The binder covers a surface of the target made of loops, helical segments and adjoining strand residues, where exposed isoleucines, a proline and a phenylalanine lie among acidic side chains. The target is a nitroreductase domain-containing protein from a Bacillota bacterium, and the binder is a 64-residue helical minibinder. All structures and effects on binding described here are computed by a structure prediction model, not measured in a laboratory.

Target sequence: MDFLELIKKRYACRNFDGSEIDRNVLEEIIRDASCCPSAKNTQPWRFFISTTKEQNAKIANALSDENKHAFLQNASAFVLIYESIPNCIACTKYGNDRFVPYDIGQMIAYLTLSAKNRGVDSCIIGWINDDKLFNTTNISMPCKIAVALGRAKDDVVLQKNRKNYKDLIIN

Starting binder sequence: MSKYERQRENAIEQLQELRQNAKEEGADESALNKAVIRRIVERYMDKKLSKEEVDYIYERVWAD

Backbone model:
Amino acid sequence: MDFLELIKKRYACRNFDGSEIDRNVLEEIIRDASCCPSAKNTQPWRFFISTTKEQNAKIANALSDENKHAFLQNASAFVLIYESIPNCIACTKYGNDRFVPYDIGQMIAYLTLSAKNRGVDSCIIGWINDDKLFNTTNISMPCKIAVALGRAKDDVVLQKNRKNYKDLIIN
Amino acid sequence: MSKYERQRENAIEQLQELRQNAKEEGADESALNKAVIRRIVERYMDKKLSKEEVDYIYERVWAD
């Protein structure tokens, strides 16, 4: 897919068809995302992949604040994103650990665009019940953000509502 | 073990590894002081730490 077309077509999918996606596809998406630069090349991200129906249901429940995310039960996969502490003493000395949230955000853009280019729709989920998530993953790191992945139930692409880009330029 | 305790122990482990790698590379380990540890761990855990908590983490990171 042409890159400019790709960035226009990727959207937050909230209606998955429940079809299966092979774990190898998720690994390829993560490989693509791992090309993302980071401050001092610290790559402060770790991934947990879920593609089985049993585990997906437990993760969907951990990401469903008061049933506001019922659509997650039809996701084909989840990628849970954990921060790591940058293993770079020079980075810690000069406070470059403050860039980790920006590094994660950039990597997620790579991940969701790679997914779309491979025919996989996605939704970024920022609300996480850590205790429920730990009960199914046994991961002690903080999960900062998650990505639900699947195939859209409908092929209709909704028009994105964005500010006029000229208003975003402050000079 | 609570969410806080699990995440704290994980942070200590990562900081011990960072310190050990710095030592093996001949880098300045002293950069990993209490103020730096507080900043790193508070952001990692999204939690404010008391002086006692920072002291505990520091002692654990430098135990060897």

Below, residues numbered up to 64 belong to the binder, and all higher numbers to the target. Binder helix 1 runs from target D130 and F134 past I85 to I89, while helix 2 lies against T92, D97 and E83. Each variant is made from the parent sequence, meaning the best design so far, and is compared with it.

The first variant changes V to S at position 36, R to Q at position 43 and Y to L at position 44, all in helix 2. V36 touches T92, R43 forms salt bridges with E83 and D97, and Y44 rests against E83, S84, I85 and P142. The variant is inferior by the score. S36 still touches T92, but Q43 trades the salt bridges for a hydrogen bond to E83, and L44 leaves S84 and P142 while reaching M141. The loss of both charge and aromatic surface may be responsible.

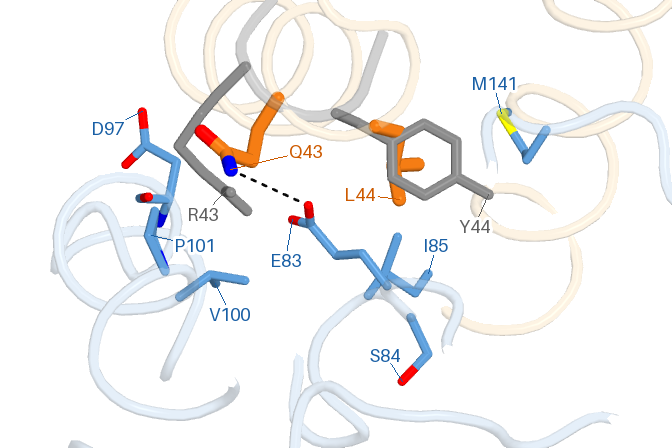
R to Q at position 43 and Y to L at position 44 near E83, I85 and D97, with old side chains gray, new ones orange and target residues blue. Only one of the repeated predictions is pictured each time, with dashes for its possible hydrogen bonds; the discussion ignores those that don't recur across predictions.

Next come Q to N at position 14, in helix 1, and I to M at position 40, in helix 2. Q14 touches S84 and I85 and hydrogen-bonds to the I85 backbone, while I40 contacts I85 and T92. The pair is predicted to destabilize the complex. N14 loses the hydrogen bond, probably because it is one carbon shorter, and M40 shifts from I85 to D97. Both could loosen the hold on I85.

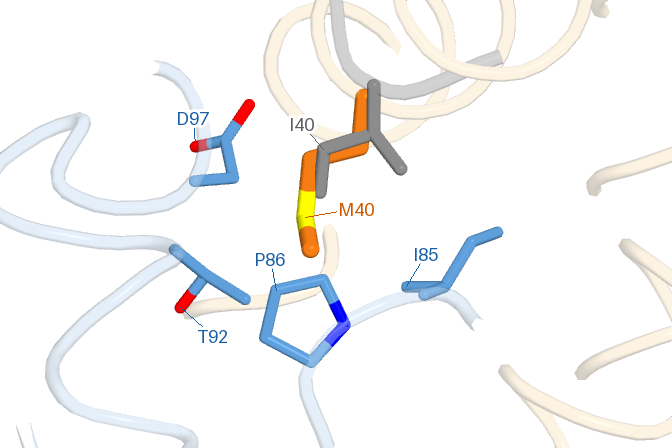
I to M at position 40, with target I85, T92 and D97.

The third variant combines R to Q at position 6, L to Y at position 15 and Y to E at position 44. In helix 1, R6 pairs with D131 and lies on F134, and L15 shares I85 with Y44. By the score this variant is far inferior, and the model cannot place it reliably. Repulsion between E44 and target E83 is one plausible cause.

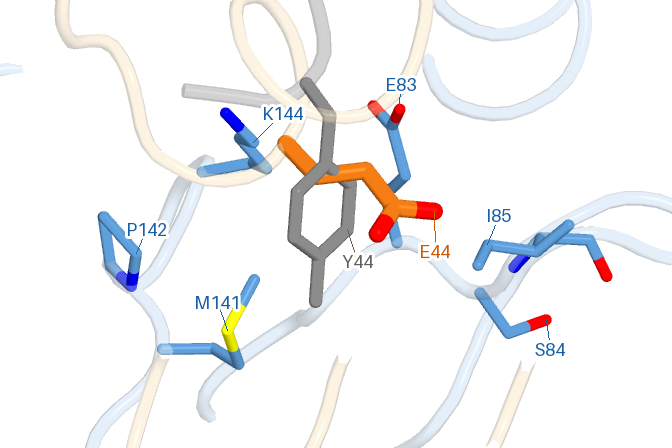
Y to E at position 44, with target E83, I85 and P142.

Along helix 1, the fourth variant changes K to Q at position 3, L to M at position 15 and L to F at position 18. K3 forms a salt bridge with D130, L15 touches I85, and L18 contacts N87 and I89. Predicted stability is essentially unchanged, and the parent sequence stays. Q3 loses the salt bridge but gains F134 and a hydrogen bond to the I139 backbone, M15 only grazes I85, and F18 leaves I89. Gains and losses may cancel.

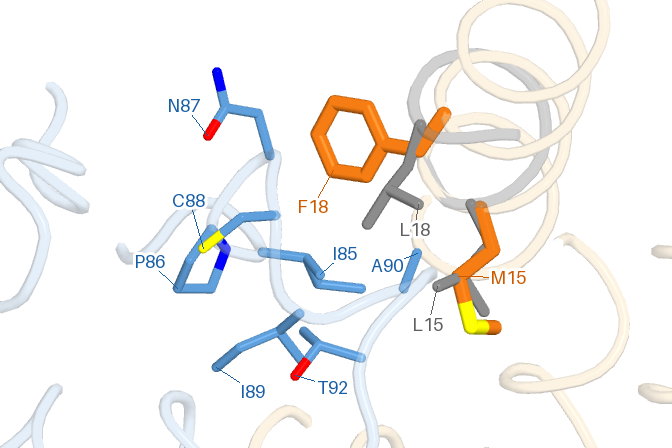
L to F at position 18 and L to M at position 15, near target I85, N87 and I89.

The fifth variant carries Q to M at position 14, L to M at position 15 and R to N at position 43. Q14 and L15 both meet I85, and R43 bridges E83 and D97. These changes are predicted to destabilize the complex greatly, leaving no dependable binding mode. Lost polar contacts are a likely reason, since methionine cannot reproduce the glutamine hydrogen bond and asparagine is short and uncharged.

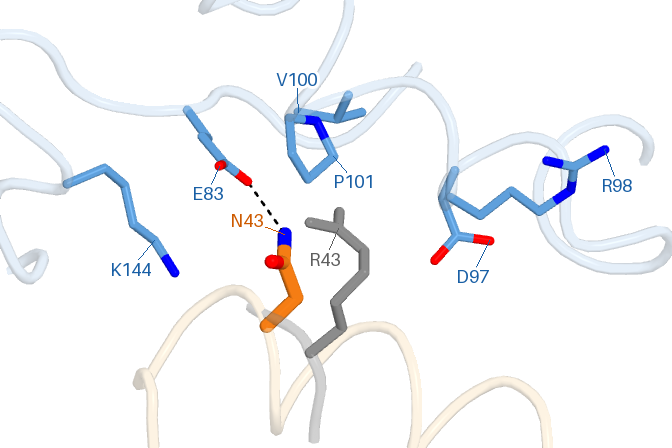
R to N at position 43, with target E83, D97 and V100.

In the sixth variant, N to Q at position 21 accompanies R to L at position 43. N21, in helix 1, only brushes N87, whereas R43 engages both acids and V100. The result is far inferior by the score, and its position on the target is uncertain. Leucine offers the carboxylates no partner, which probably matters more than lengthening a peripheral amide.

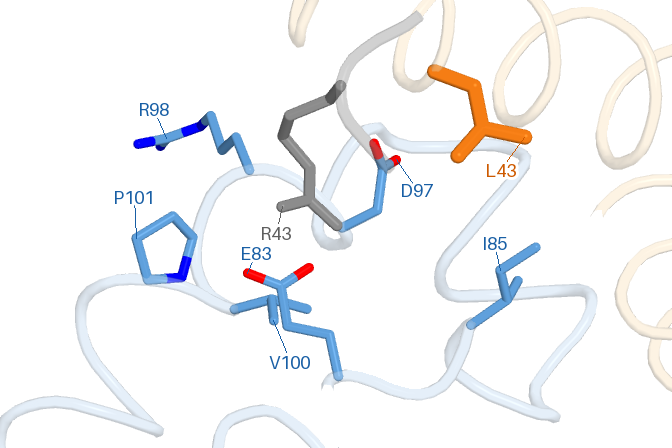
R to L at position 43, superimposed on the parent pose near target E83 and D97.

The seventh variant joins N to Q at position 21, beside N87, with R to L at position 39 and I to M at position 40. R39, in helix 2, pairs with D97 and hydrogen-bonds to the T92 backbone, and I40 spans I85 and T92. The model predicts a destabilized complex. Although Q21 gains a hydrogen bond to N87, L39 touches only G95 and M40 only T92. Binder R43 also loses its bond to the D97 backbone and sits near the like-charged K144, suggesting a disturbed polar network.

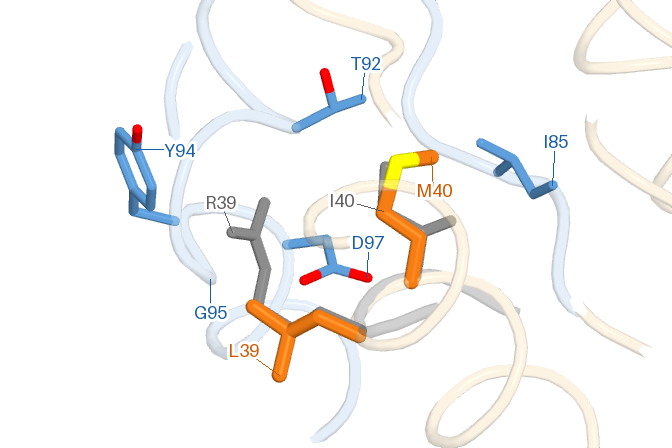
I to M at position 40 and R to L at position 39, near target I85, T92 and D97.

The eighth variant changes L to M at position 18 and A to V at position 22. Both original helix 1 residues touch I89, and L18 also meets N87. The variant is about level by the score and is not retained. M18 exchanges I89 for T92 while V22 stays on I89, so this edge appears to accept several nonpolar shapes.

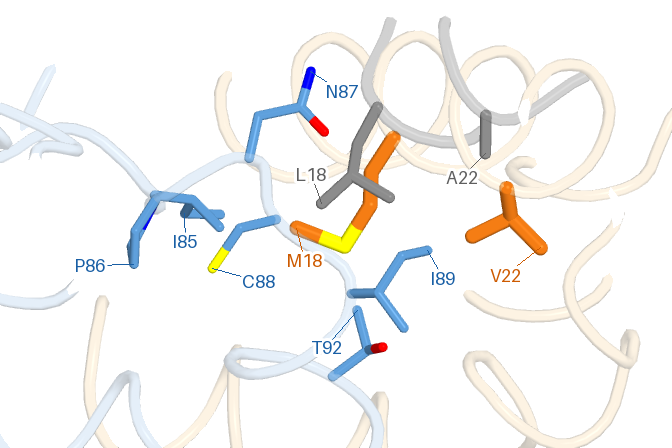
L to M at position 18 and A to V at position 22, near target N87, I89 and T92.

Q to T at position 14 and D to W at position 46 make up the ninth variant. Q14 bonds to the I85 backbone, and D46, in the loop after helix 2, scarcely reaches K144. This combination is inferior by the score. W46 now rests on K144, but T14 touches I85 without the hydrogen bond. As with asparagine, insufficient reach at position 14 is a likely explanation.

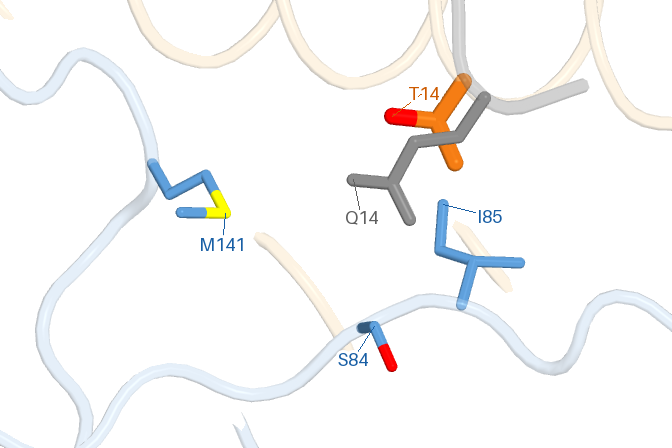
Q to T at position 14, with target S84, I85 and M141.

The tenth variant has A to W at position 11 and Y to K at position 44. A11, in helix 1, makes marginal contact with I85, and Y44 covers E83, S84, I85 and P142. Together the changes are predicted to destabilize the complex. Yet W11 settles on I85 and P142, and K44 gains a salt bridge to E83 and a hydrogen bond to the S84 backbone. These contacts do not readily explain the result, though a flexible lysine may replace a rigid ring poorly.

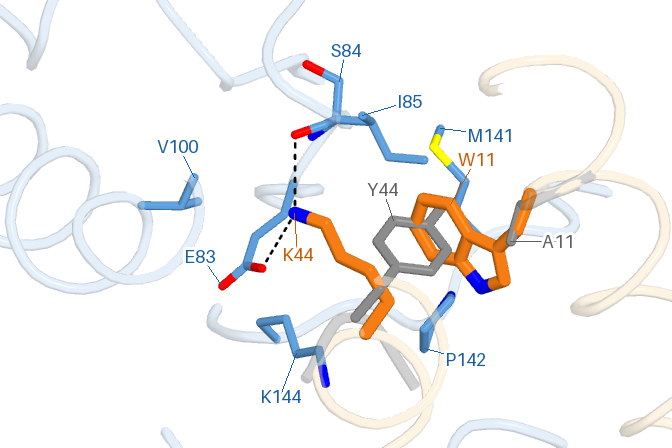
Y to K at position 44 and A to W at position 11, near target E83, I85 and P142.

The eleventh variant changes Q to W at position 14, L to M at position 18 and D to R at position 46. Q14 contacts S84 and I85, L18 contacts N87 and I89, and D46 skims K144. The variant is far inferior by the score, with no trustworthy docked arrangement. Because M18 is tolerated in the eighth variant, suspicion falls on the bulk of W14 or on repulsion between R46 and K144.

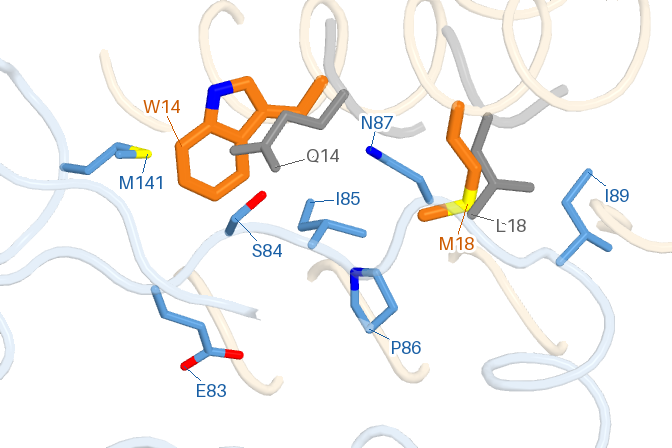
L to M at position 18 and Q to W at position 14, near target S84, I85 and N87.

The twelfth variant pairs L to M at position 18 with Y to K at position 44, replacing the leucine on N87 and I89 and the ring on I85 and P142. Strong destabilization is predicted, and no contacts can be assigned reliably. Loss of the tyrosine is the likelier cause, and W11 may partly make up for that loss in the tenth variant.

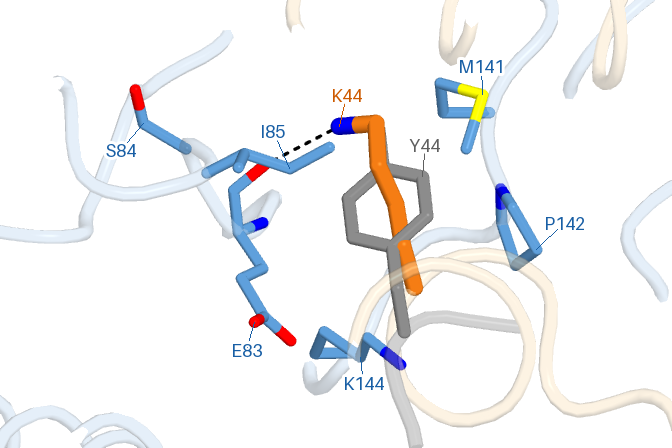
Y to K at position 44, with target E83, I85 and P142.

The thirteenth variant changes K to R at position 3 and L to I at position 18. K3 pairs with D130, and L18 lies against N87 and I89. This variant is superior by the score and becomes the parent sequence. R3 forms salt bridges with both D130 and D131 and rests on F134, while I18 keeps the partners of leucine. Elsewhere, binder R6 hydrogen-bonds to N138 and L32 meets I89. The broad guanidinium group plausibly suits two adjacent acids, although neither change is tested alone.

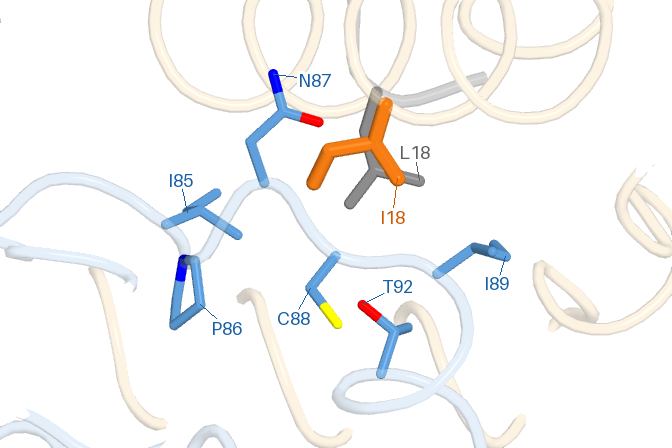
L to I at position 18, with target N87 and I89.

The fourteenth variant adds D to T at position 28, R to Y at position 39 and Y to G at position 44. Loop residue D28 lightly touches I89, R39 holds T92 and D97, and Y44 covers the patch around I85. The set is predicted to destabilize the complex severely, and the model finds no convincing placement. Removing both a partner for D97 and the whole side chain at position 44 probably undermines helix 2 contacts.

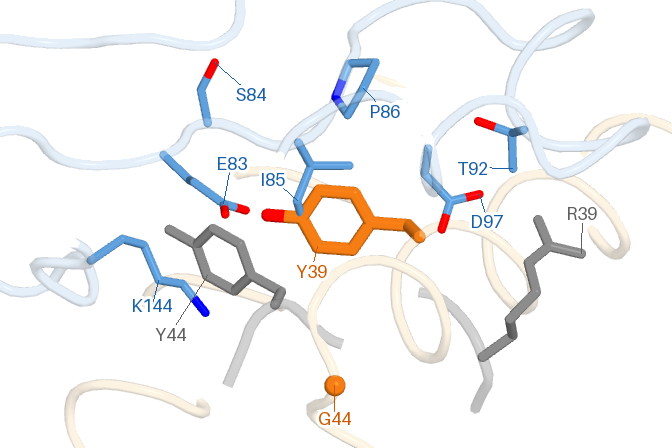
Y to G at position 44 and R to Y at position 39, superimposed on the parent pose near target E83, I85 and D97.

In the fifteenth variant, the changes are N to D at position 21 and A to L at position 31. In the current parent sequence N21 hydrogen-bonds to N87, and loop residue A31 touches I89 and K93. The score shows no appreciable difference, so neither change is kept. D21 preserves the hydrogen bond, and L31 retains I89 but not K93, consistent with a tolerant rim.

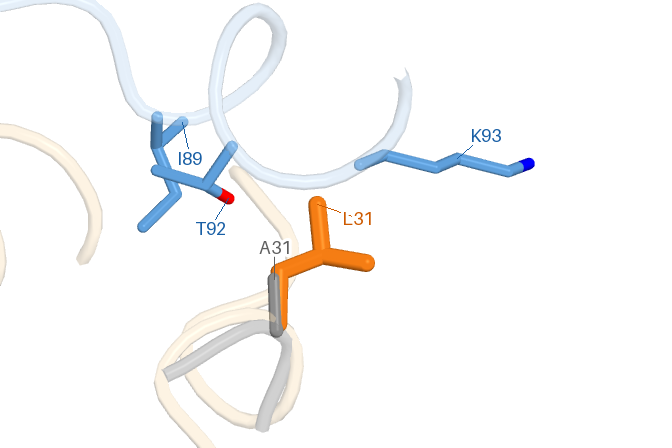
A to L at position 31, with target I89, T92 and K93.

The sixteenth variant changes Q to R at position 20, K to R at position 23 and V to N at position 36. Q20 and K23, in helix 1, have no persistent target contact, and V36 rests on T92. The changes are predicted to stabilize the complex, and all three are carried forward. Neither arginine engages the target steadily, N36 only grazes T92 and K93, and binder I40 gains contact with D97. The contacts do not explain the gain, though added positive charge might favor this acidic surface.

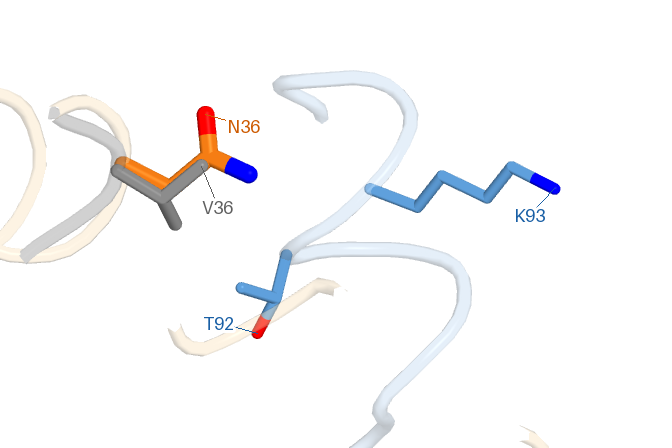
V to N at position 36, with target T92 and K93.

The seventeenth variant changes R to A at position 3, R to K at position 39 and R to K at position 43. R3 pairs with D130 and D131, R39 with D97, and R43 with E83, and the latter two also hydrogen-bond to the target backbone. By the score it is far inferior, and its binding geometry is unresolved. Lysine keeps the charge but may lack the reach and hydrogen-bonding pattern of arginine, although the loss of R3 could also be responsible.

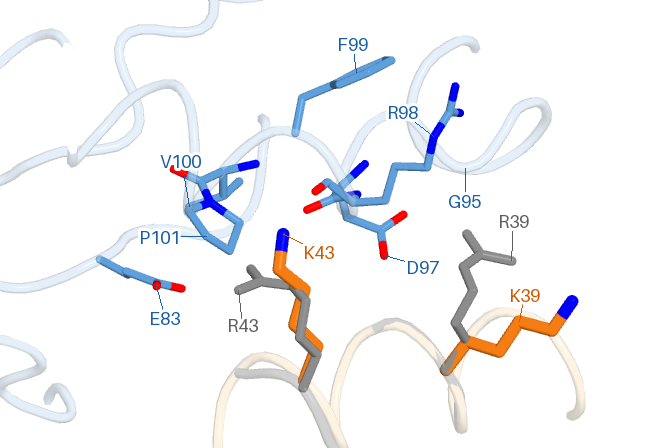
R to K at positions 43 and 39, superimposed on the parent pose near target E83, D97 and V100.

The best design overall is the sixteenth variant, which is far superior to the start by the score and has a confidently predicted interface. It differs from the start in carrying R3, I18, R20, R23 and N36.

Final binder sequence: MSRYERQRENAIEQLQEIRRNAREEGADESALNKANIRRIVERYMDKKLSKEEVDYIYERVWAD

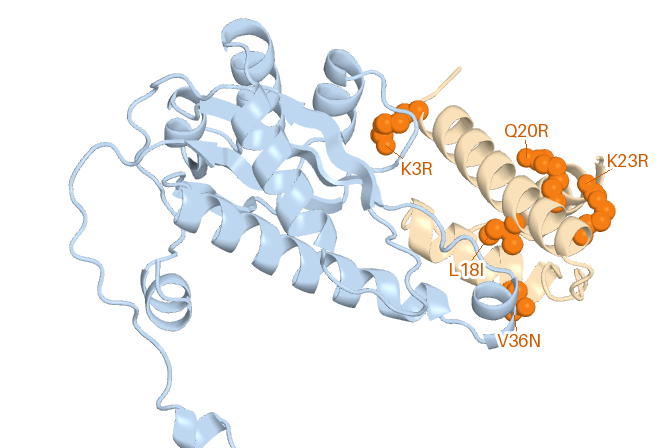
The final complex, with the target pale blue, the binder pale orange and side chains that differ from the start as orange spheres.

The predictions favor a binder that surrounds target I85 with nonpolar surface and meets the nearby acids with arginines. Binder L15, I40 and the ring of Y44 supply that surface, and Q14 has the length and polarity to bond to the I85 backbone. R39 and R43 engage D97, E83 and the adjacent backbone, while R3 suits D130, D131 and F134. Nonpolar residues at positions 18, 22 and 31, near I89, can vary in shape, and position 21 accepts a short hydrogen-bonding partner for N87. Because changes always come in groups, these individual roles remain inferences. Still, every variant that alters position 14, 39, 40, 43 or 44 is inferior by the score, so the predictions argue against shortening or enlarging Q14, placing methionine at position 40, removing the aromatic ring at position 44, or replacing R39 and R43, even with lysine.